# Shaping a helical minibinder against a hemipteran PID domain

The site on this PID domain-containing protein from Hemiptera posed a mixed chemical problem. Its loops presented greasy side chains alongside acidic residues and exposed backbone, so a binder had to cover nonpolar surface without leaving polar groups unpartnered. Every structure and outcome here was computed, and no binding was measured.

Target sequence: MCETSASVDKPKELLPQSFNVKYLGHRESKGLWGIKNTRRPVDAMILHAKQSTSSLVPMRIDVTRDGCTFTYNNKTKVHPIDTISYGVQDLVYTRVFSMIIVRDISDVRIEQHPFECHAFMCESKQAARQLTYCLAAAFQDYSKRVKATNNAQQKFAIDLRSPEEIQADLKVDSEA

Starting binder, 63 residues in two helices: SREERDRREERREKRLEKLLLALWEAFQEAIRRGASEEVIQSILEAFREVARLASQVLAQAYQ

Folding the sequences together gives this model.
């Protein structure tokens, strides 16, 4: 007997969704993952917003299985799922959602650090939580699509494991 | 254990970060030195591939 779902369709039930937010900007992130890499950038963006007399830019974020699209005024910016490395509801400012995006280093500002922390003031902390769930669903869907195609790609993949990690992985596999 | 898996994933994440930053530095150096287009494109392609791998590692965390 299967559980309530035995398929990959659960992520699709949460997607697509749109969120009305205020954009706090983006700043350098020193790393790709972890809430510790969003602390200083988010604090700086919140401080800047408090000191500014300008209204924050209203923005719509569309979360789909293919990534995030930011829409403001008449402009859109697409961030494909394979350029997003992290996303989290902020622990201090619970209406804030942040994500780390890897910039394409070939653009005109090659000296600009490639890891960007983007932050958004959501309508509520519940909206920030829901955005987190939607992004997680997009990553789950992406992971399944990647697994479905990985047979051919694994022979070209870069193995970043240390020798210790390779031996540990082999031990776990043999015990299974 | 979960603790061993978490530490392994954290080390992998840090290696990906270092590699991306090293490729970014190599890209900047190649441009500064006037390296051939082939060399510059090779570094750029490597950066893009590692960036895709980094996103895949995050996606696996949601399995």
């Amino acid at each position: 007997m299967c559980e309530t779902s035995a398929s990959v369709d659960k992520p699709k039930e949460l997607l697509p969704q749109s969120f009305n937010v205020k954009y706090l900007g983006h700043r350098e992130s020193k790393g790709l993952w972890g809430i510790k890499n969003t602390r200083r950038p988010v604090d700086a963006m919140i401080l800047h917003a408090k000191q500014s007399t300008s209204s924050l830019v209203p923005m719509r974020i569309d979360v789909t299985r293919d990534g995030c699209t930011f829409t403001y005024n008449n402009k859109t910016k697409v961030h494909p799922i394979d350029t997003i490395s992290y996303g989290v509801q902020d622990l201090v400012y619970t209406r804030v959602f942040s994500m780390i995006i890897v910039r394409d280093i070939s653009d005109v500002r090659i000296e600009q650090h490639p890891f960007e922390c983007h932050a958004f003031m959501c309508e509520s902390k519940q909206a920030a939580r829901q955005l987190t769930y939607c992004l997680a669903a997009a990553f789950q869907d992406y992971s399944k699509r990647v697994k479905a195609t990985n047979n051919a790609q694994q022979k070209f993949a870069i193995d970043l494991r240390s020798p210790e990690e390779i031996q540990a992985d082999l031990k776990v596999d043999s015990e299974a | 254990s979960r603790e061993e898996r978490d530490r392994r994933e954290e080390r992998r994440e840090k290696r990906l970060e270092k590699l991306l930053l090293a490729l970014w530095e190599a890209f900047q150096e190649a441009i500064r030195r006037g390296a051939s287009e082939e060399v510059i494109q090779s570094i750029l392609e490597a950066f893009r591939e590692v960036a895709r791998l980094a996103s895949q590692v995050l996606a696996q965390a949601y399995q």

## The two helical faces

The first design combined E17D and Q60T. In helix 1, binder E17 lay against target G31, L32, W33 and F115 and hydrogen-bonded to the L32 backbone, while Q60 in helix 2 grazed target S143. The pair ranked far lower than the start. The binder could not be placed reliably. Aspartate may have been too short to reach the backbone, though the two mutations were not separated.

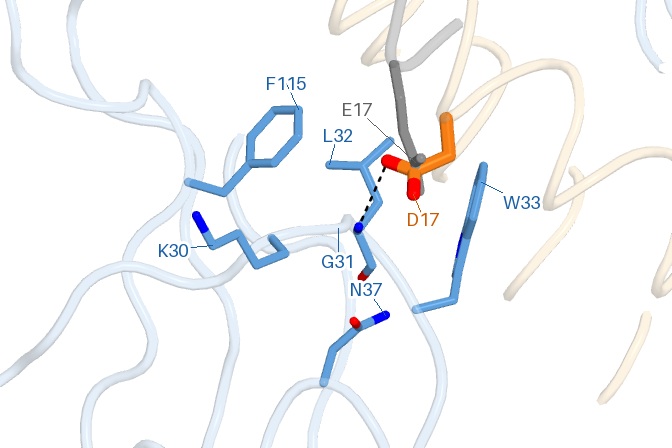
E17D near target G31, L32, W33 and F115, with the old side chain gray, the new one orange and target residues blue. These views use one predicted model apiece and draw its polar contacts as dashes; the text follows the consensus of the predictions, so the two can differ.

A51R replaced a helix 2 alanine that only brushed target D82 and V102. Predicted affinity increased, making this the running best. The arginine rested on target T83 and V102 and hydrogen-bonded to the V102 backbone, suggesting that it spanned a gap alanine had left open.

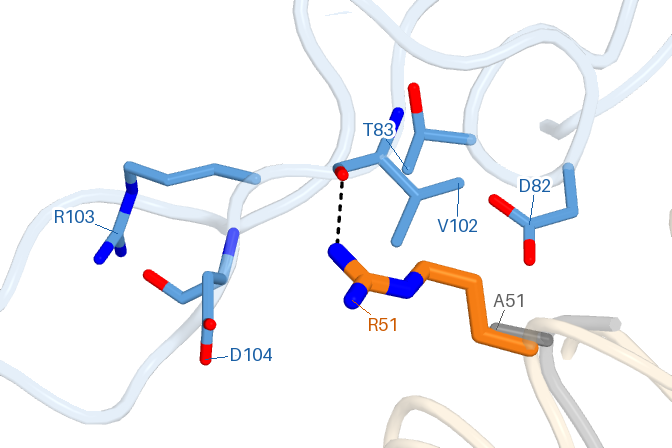
A51R beside target D82, T83 and V102.

R11K and W24T came together in helix 1. R11 formed a salt bridge with target E165, and W24 covered target I105, Q112, H113 and P114. This design was a far poorer predicted binder. Lysine lost the bridge, and threonine kept only I105 and P114. Losing the broad indole ring was a plausible cause, although lysine could have contributed.

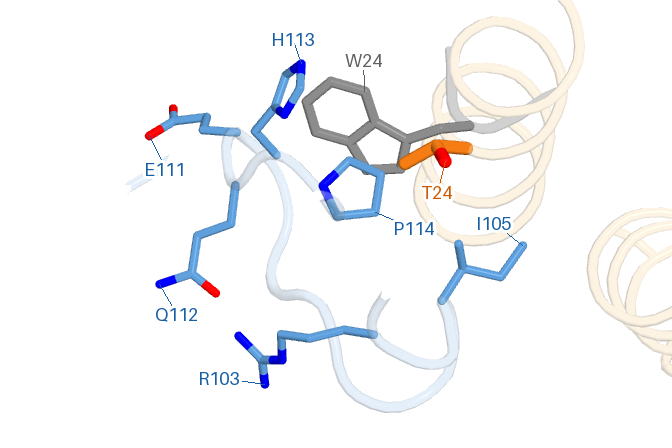
W24T among target I105, Q112, H113 and P114.

S55I changed a helix 2 serine that touched target D82 and hydrogen-bonded to the target I81 backbone. The mutation was predicted to be helpful and was kept. Isoleucine lay along target D82, T83, I84 and S85, and this wider packing probably outweighed the lost hydrogen bond.

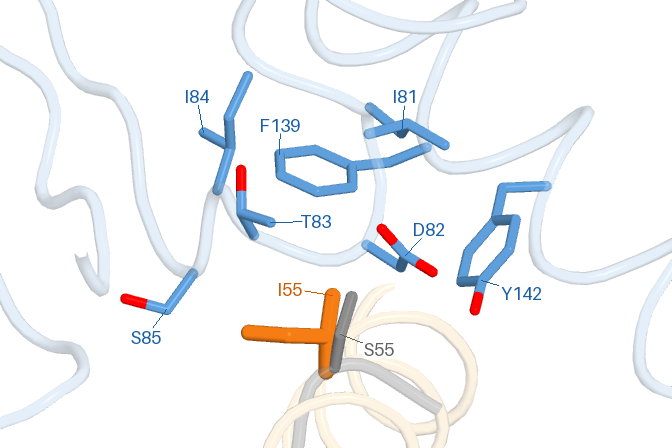
S55I along target I81 through S85.

## Around the acidic patches

R12E reversed a helix 1 charge at the fringe of target R161 and E165. Predicted affinity was essentially unchanged, and the running best stood. Glutamate found no lasting partner, consistent with a peripheral position.

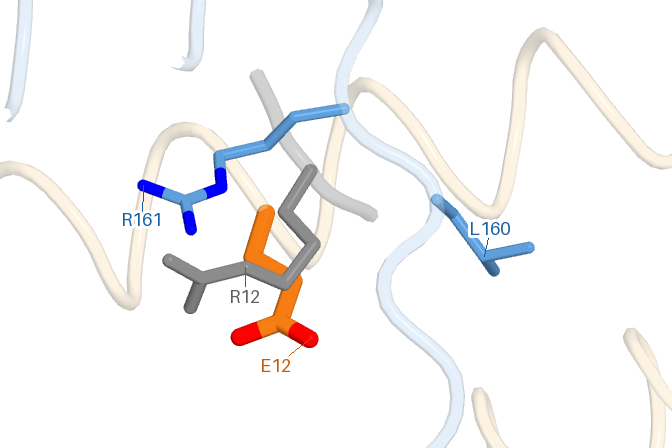
R12E near target L160 and R161.

The next design paired E10K with R52F. Binder E10 had no persistent contact, while R52 in helix 2 skimmed target D82 and Y142. The design ranked lower. Lysine stayed free, and phenylalanine settled against D82. Trading a positive charge for a nonpolar ring beside an acid may have been unfavorable, but neither mutation was tried alone.

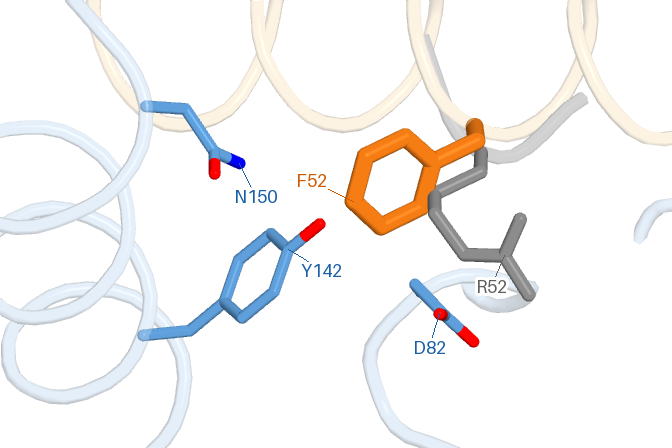
R52F near target D82 and Y142.

I55K put a charge in place of the isoleucine lining target D82 through S85. Predicted affinity decreased sharply. Lysine touched target D82, F139 and Y142 but left T83, I84 and S85. Since both serine and lysine fared worse than isoleucine, this position seemed to favor nonpolar bulk despite the neighboring acid.

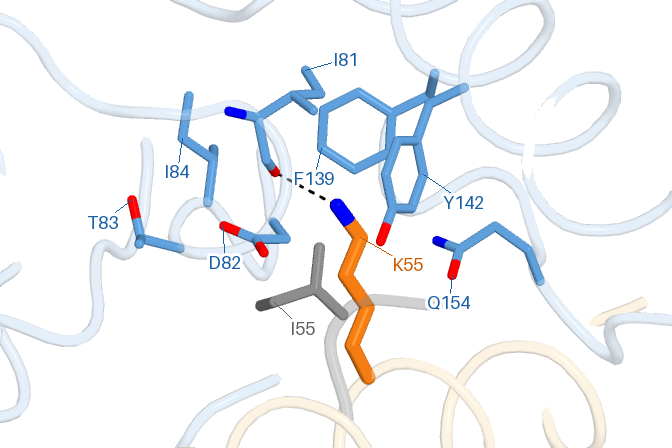
I55K among target D82, T83, I84, F139 and Y142.

## Along the second helix

Y62F removed the hydroxyl from a tyrosine that leaned on target W33. It was predicted to be harmless but was not carried forward. Phenylalanine held no steady contact, so neither the hydroxyl nor that packing appeared essential.

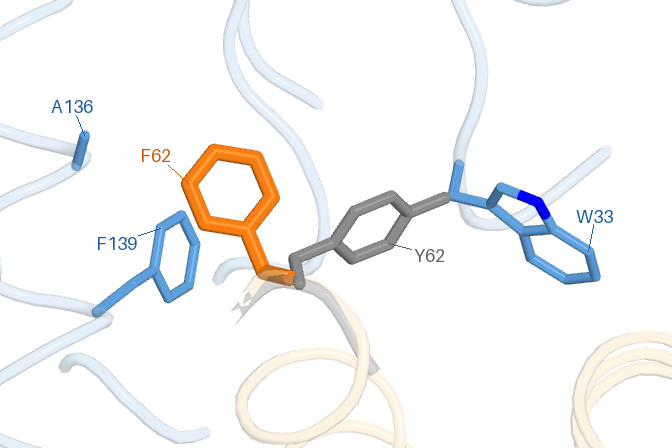
Y62F near target W33, A136 and F139.

R48H and R52W replaced two arginines, the first salt-bridged to target D104 and the second lightly touching target D82 and Y142. The result ranked far lower, with no dependable bound arrangement. Removing positive charge beside two aspartates was a possible reason, as was crowding by tryptophan.

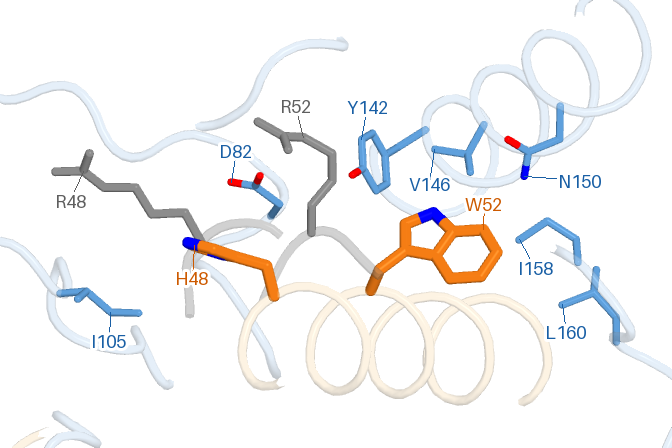
R48H and R52W with target D82, I105, Y142 and V146.

L44R altered a leucine seated on target I105 and S106. It was predicted to be very harmful. Arginine retained only I105, although new hydrogen bonds to the target backbone appeared elsewhere. A charged group probably suited this greasy spot poorly.

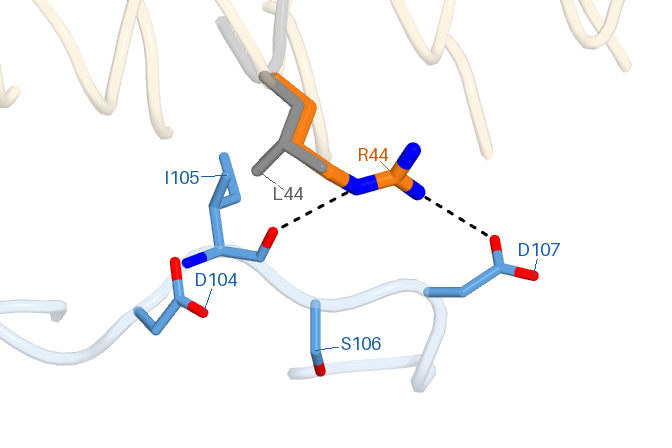
L44R beside target D104, I105 and S106.

Q56D and A59N both faced a target helix, where Q56 contacted target Y142 and V146 and A59 also met Y142. Together they gave a much poorer predicted binder. Aspartate scarcely reached the glutamine's partners, while asparagine hydrogen-bonded to target S143 and the backbone of target K155 through A157. Lost packing and the cost of stripping water from polar groups may have outweighed those bonds.

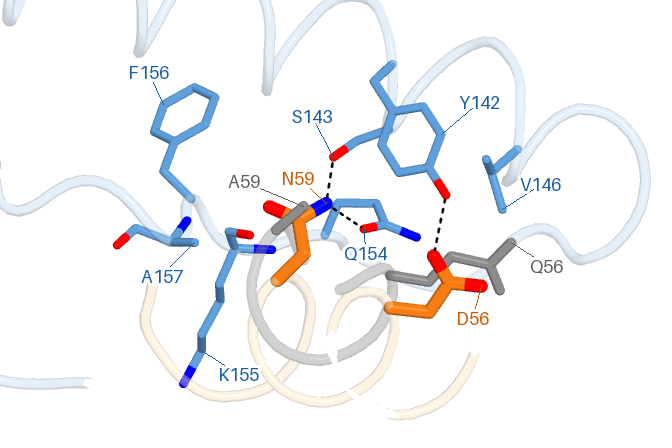
Q56D and A59N near target Y142, S143, V146 and K155.

## The first helix and neighboring contacts

R11H exchanged the arginine paired with target E165. The design ranked about level with the running best and was not kept. Histidine made no stable contact, so the bridge looked dispensable. That pointed toward W24T as the likelier cause of the earlier drop with R11K.

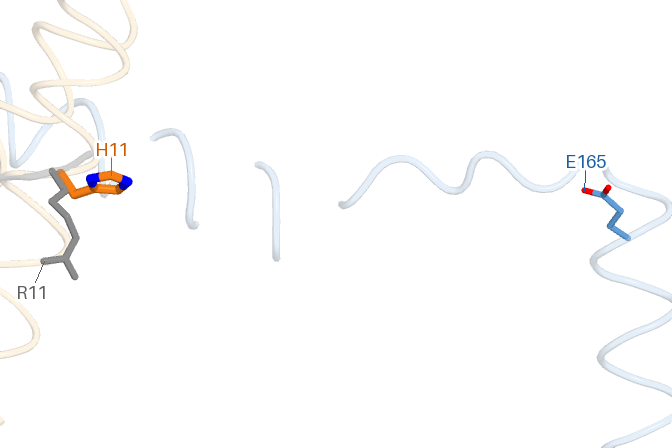
R11H near target E165.

E13F and L23Y introduced rings into helix 1, where E13 by then had no regular partner and L23 grazed target I105. Predicted affinity hardly moved, and neither was retained. Phenylalanine reached target L32 while tyrosine remained marginal. Binder L20 lost its own contact with L32, so the gain may have been merely an exchange.

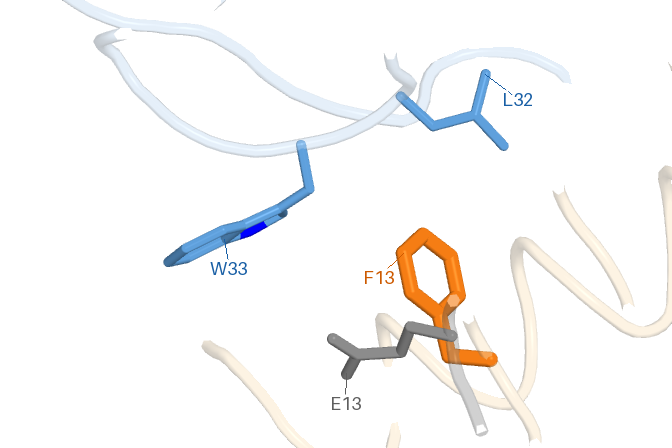
E13F beside target L32 and W33.

E13A trimmed the same unpartnered glutamate, while L44I reshaped the helix 2 leucine on target I105 and S106. This was a better predicted binder and became the running best. Alanine and neighboring binder K14 both met target W33, and isoleucine preserved the leucine's contacts. A closer approach to W33 or a snugger fit at I105 could have been responsible.

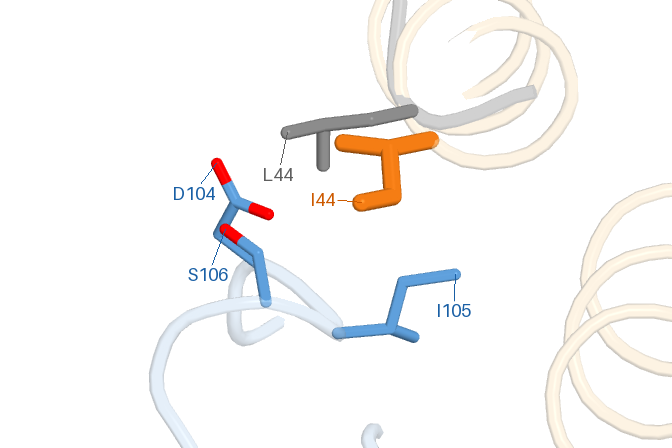
L44I beside target D104, I105 and S106.

E17R was combined with Y62I. E17 touched target G31, L32 and F115 and hydrogen-bonded to the L32 backbone, while Y62 now rested on target A136. Predicted affinity decreased. Arginine kept L32 and F115 but lost G31 and the hydrogen bond, and isoleucine had no lasting contact. Both replacements of E17 thus hinted that glutamate's length and hydrogen-bond acceptor mattered, though each came with another mutation.

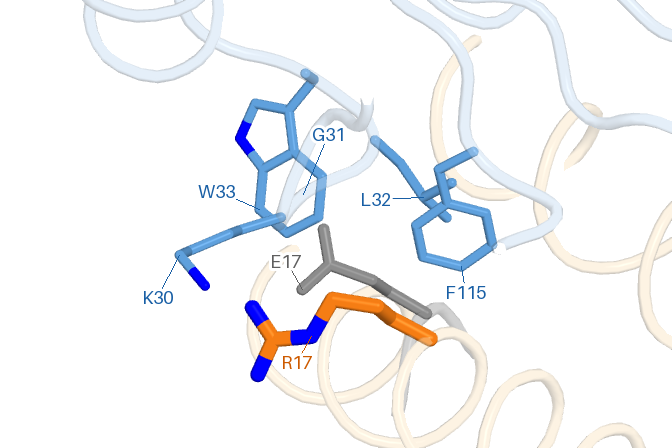
E17R near target G31, L32, W33 and F115.

## The margins of the interface

E9I in helix 1 and A61L in helix 2 changed residues with no consistent target contact. The design ranked higher, and both were kept. Neither new side chain engaged the target, so direct contacts did not explain the result. Elsewhere, binder E10 gained a hydrogen bond to target W33 and packing along helix 2 shifted, perhaps reflecting an indirect effect.

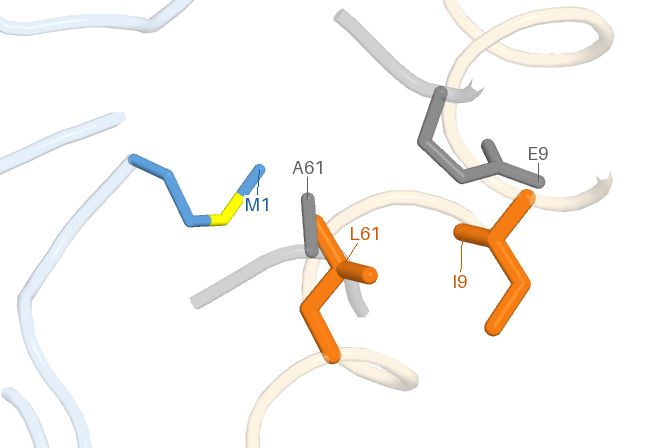
E9I and A61L, with target M1 drawn.

That design was the overall best. Carrying E9I, E13A, L44I, A51R, S55I and A61L, it was a far better predicted binder than the start.

Final sequence: SREERDRRIERRAKRLEKLLLALWEAFQEAIRRGASEEVIQSIIEAFREVRRLAIQVLAQLYQ

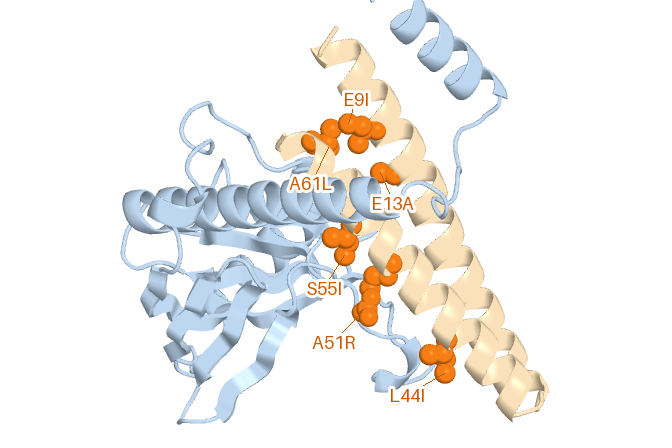
The whole final complex, with the target pale blue, the binder pale orange and side chains that differ from the start as orange spheres.

## What the site wanted from a binder

On helix 2, the predictions favored isoleucine at binder position 55 along target D82 through S85, a branched nonpolar residue at 44 against target I105, and arginine at 51 reaching the target V102 backbone. Paired mutations gave less certain support for keeping binder R48 beside target D104, and binder Q56 and a small residue at 59 against the target helix.

On helix 1, again judging from pairs, they favored tryptophan at 24 across target I105 and Q112 through P114, glutamate at 17 for the target L32 backbone, and possibly alanine at 13 beside target W33. Binder positions 11, 12 and 62 tolerated the single mutations tried.

The predictions argued against positive charge at binder positions 44 and 55, shrinking the ring at 24, and removing the helix 2 arginines near target aspartates. Extra hydrogen bonds did not ensure higher predicted affinity when packing was lost along the way.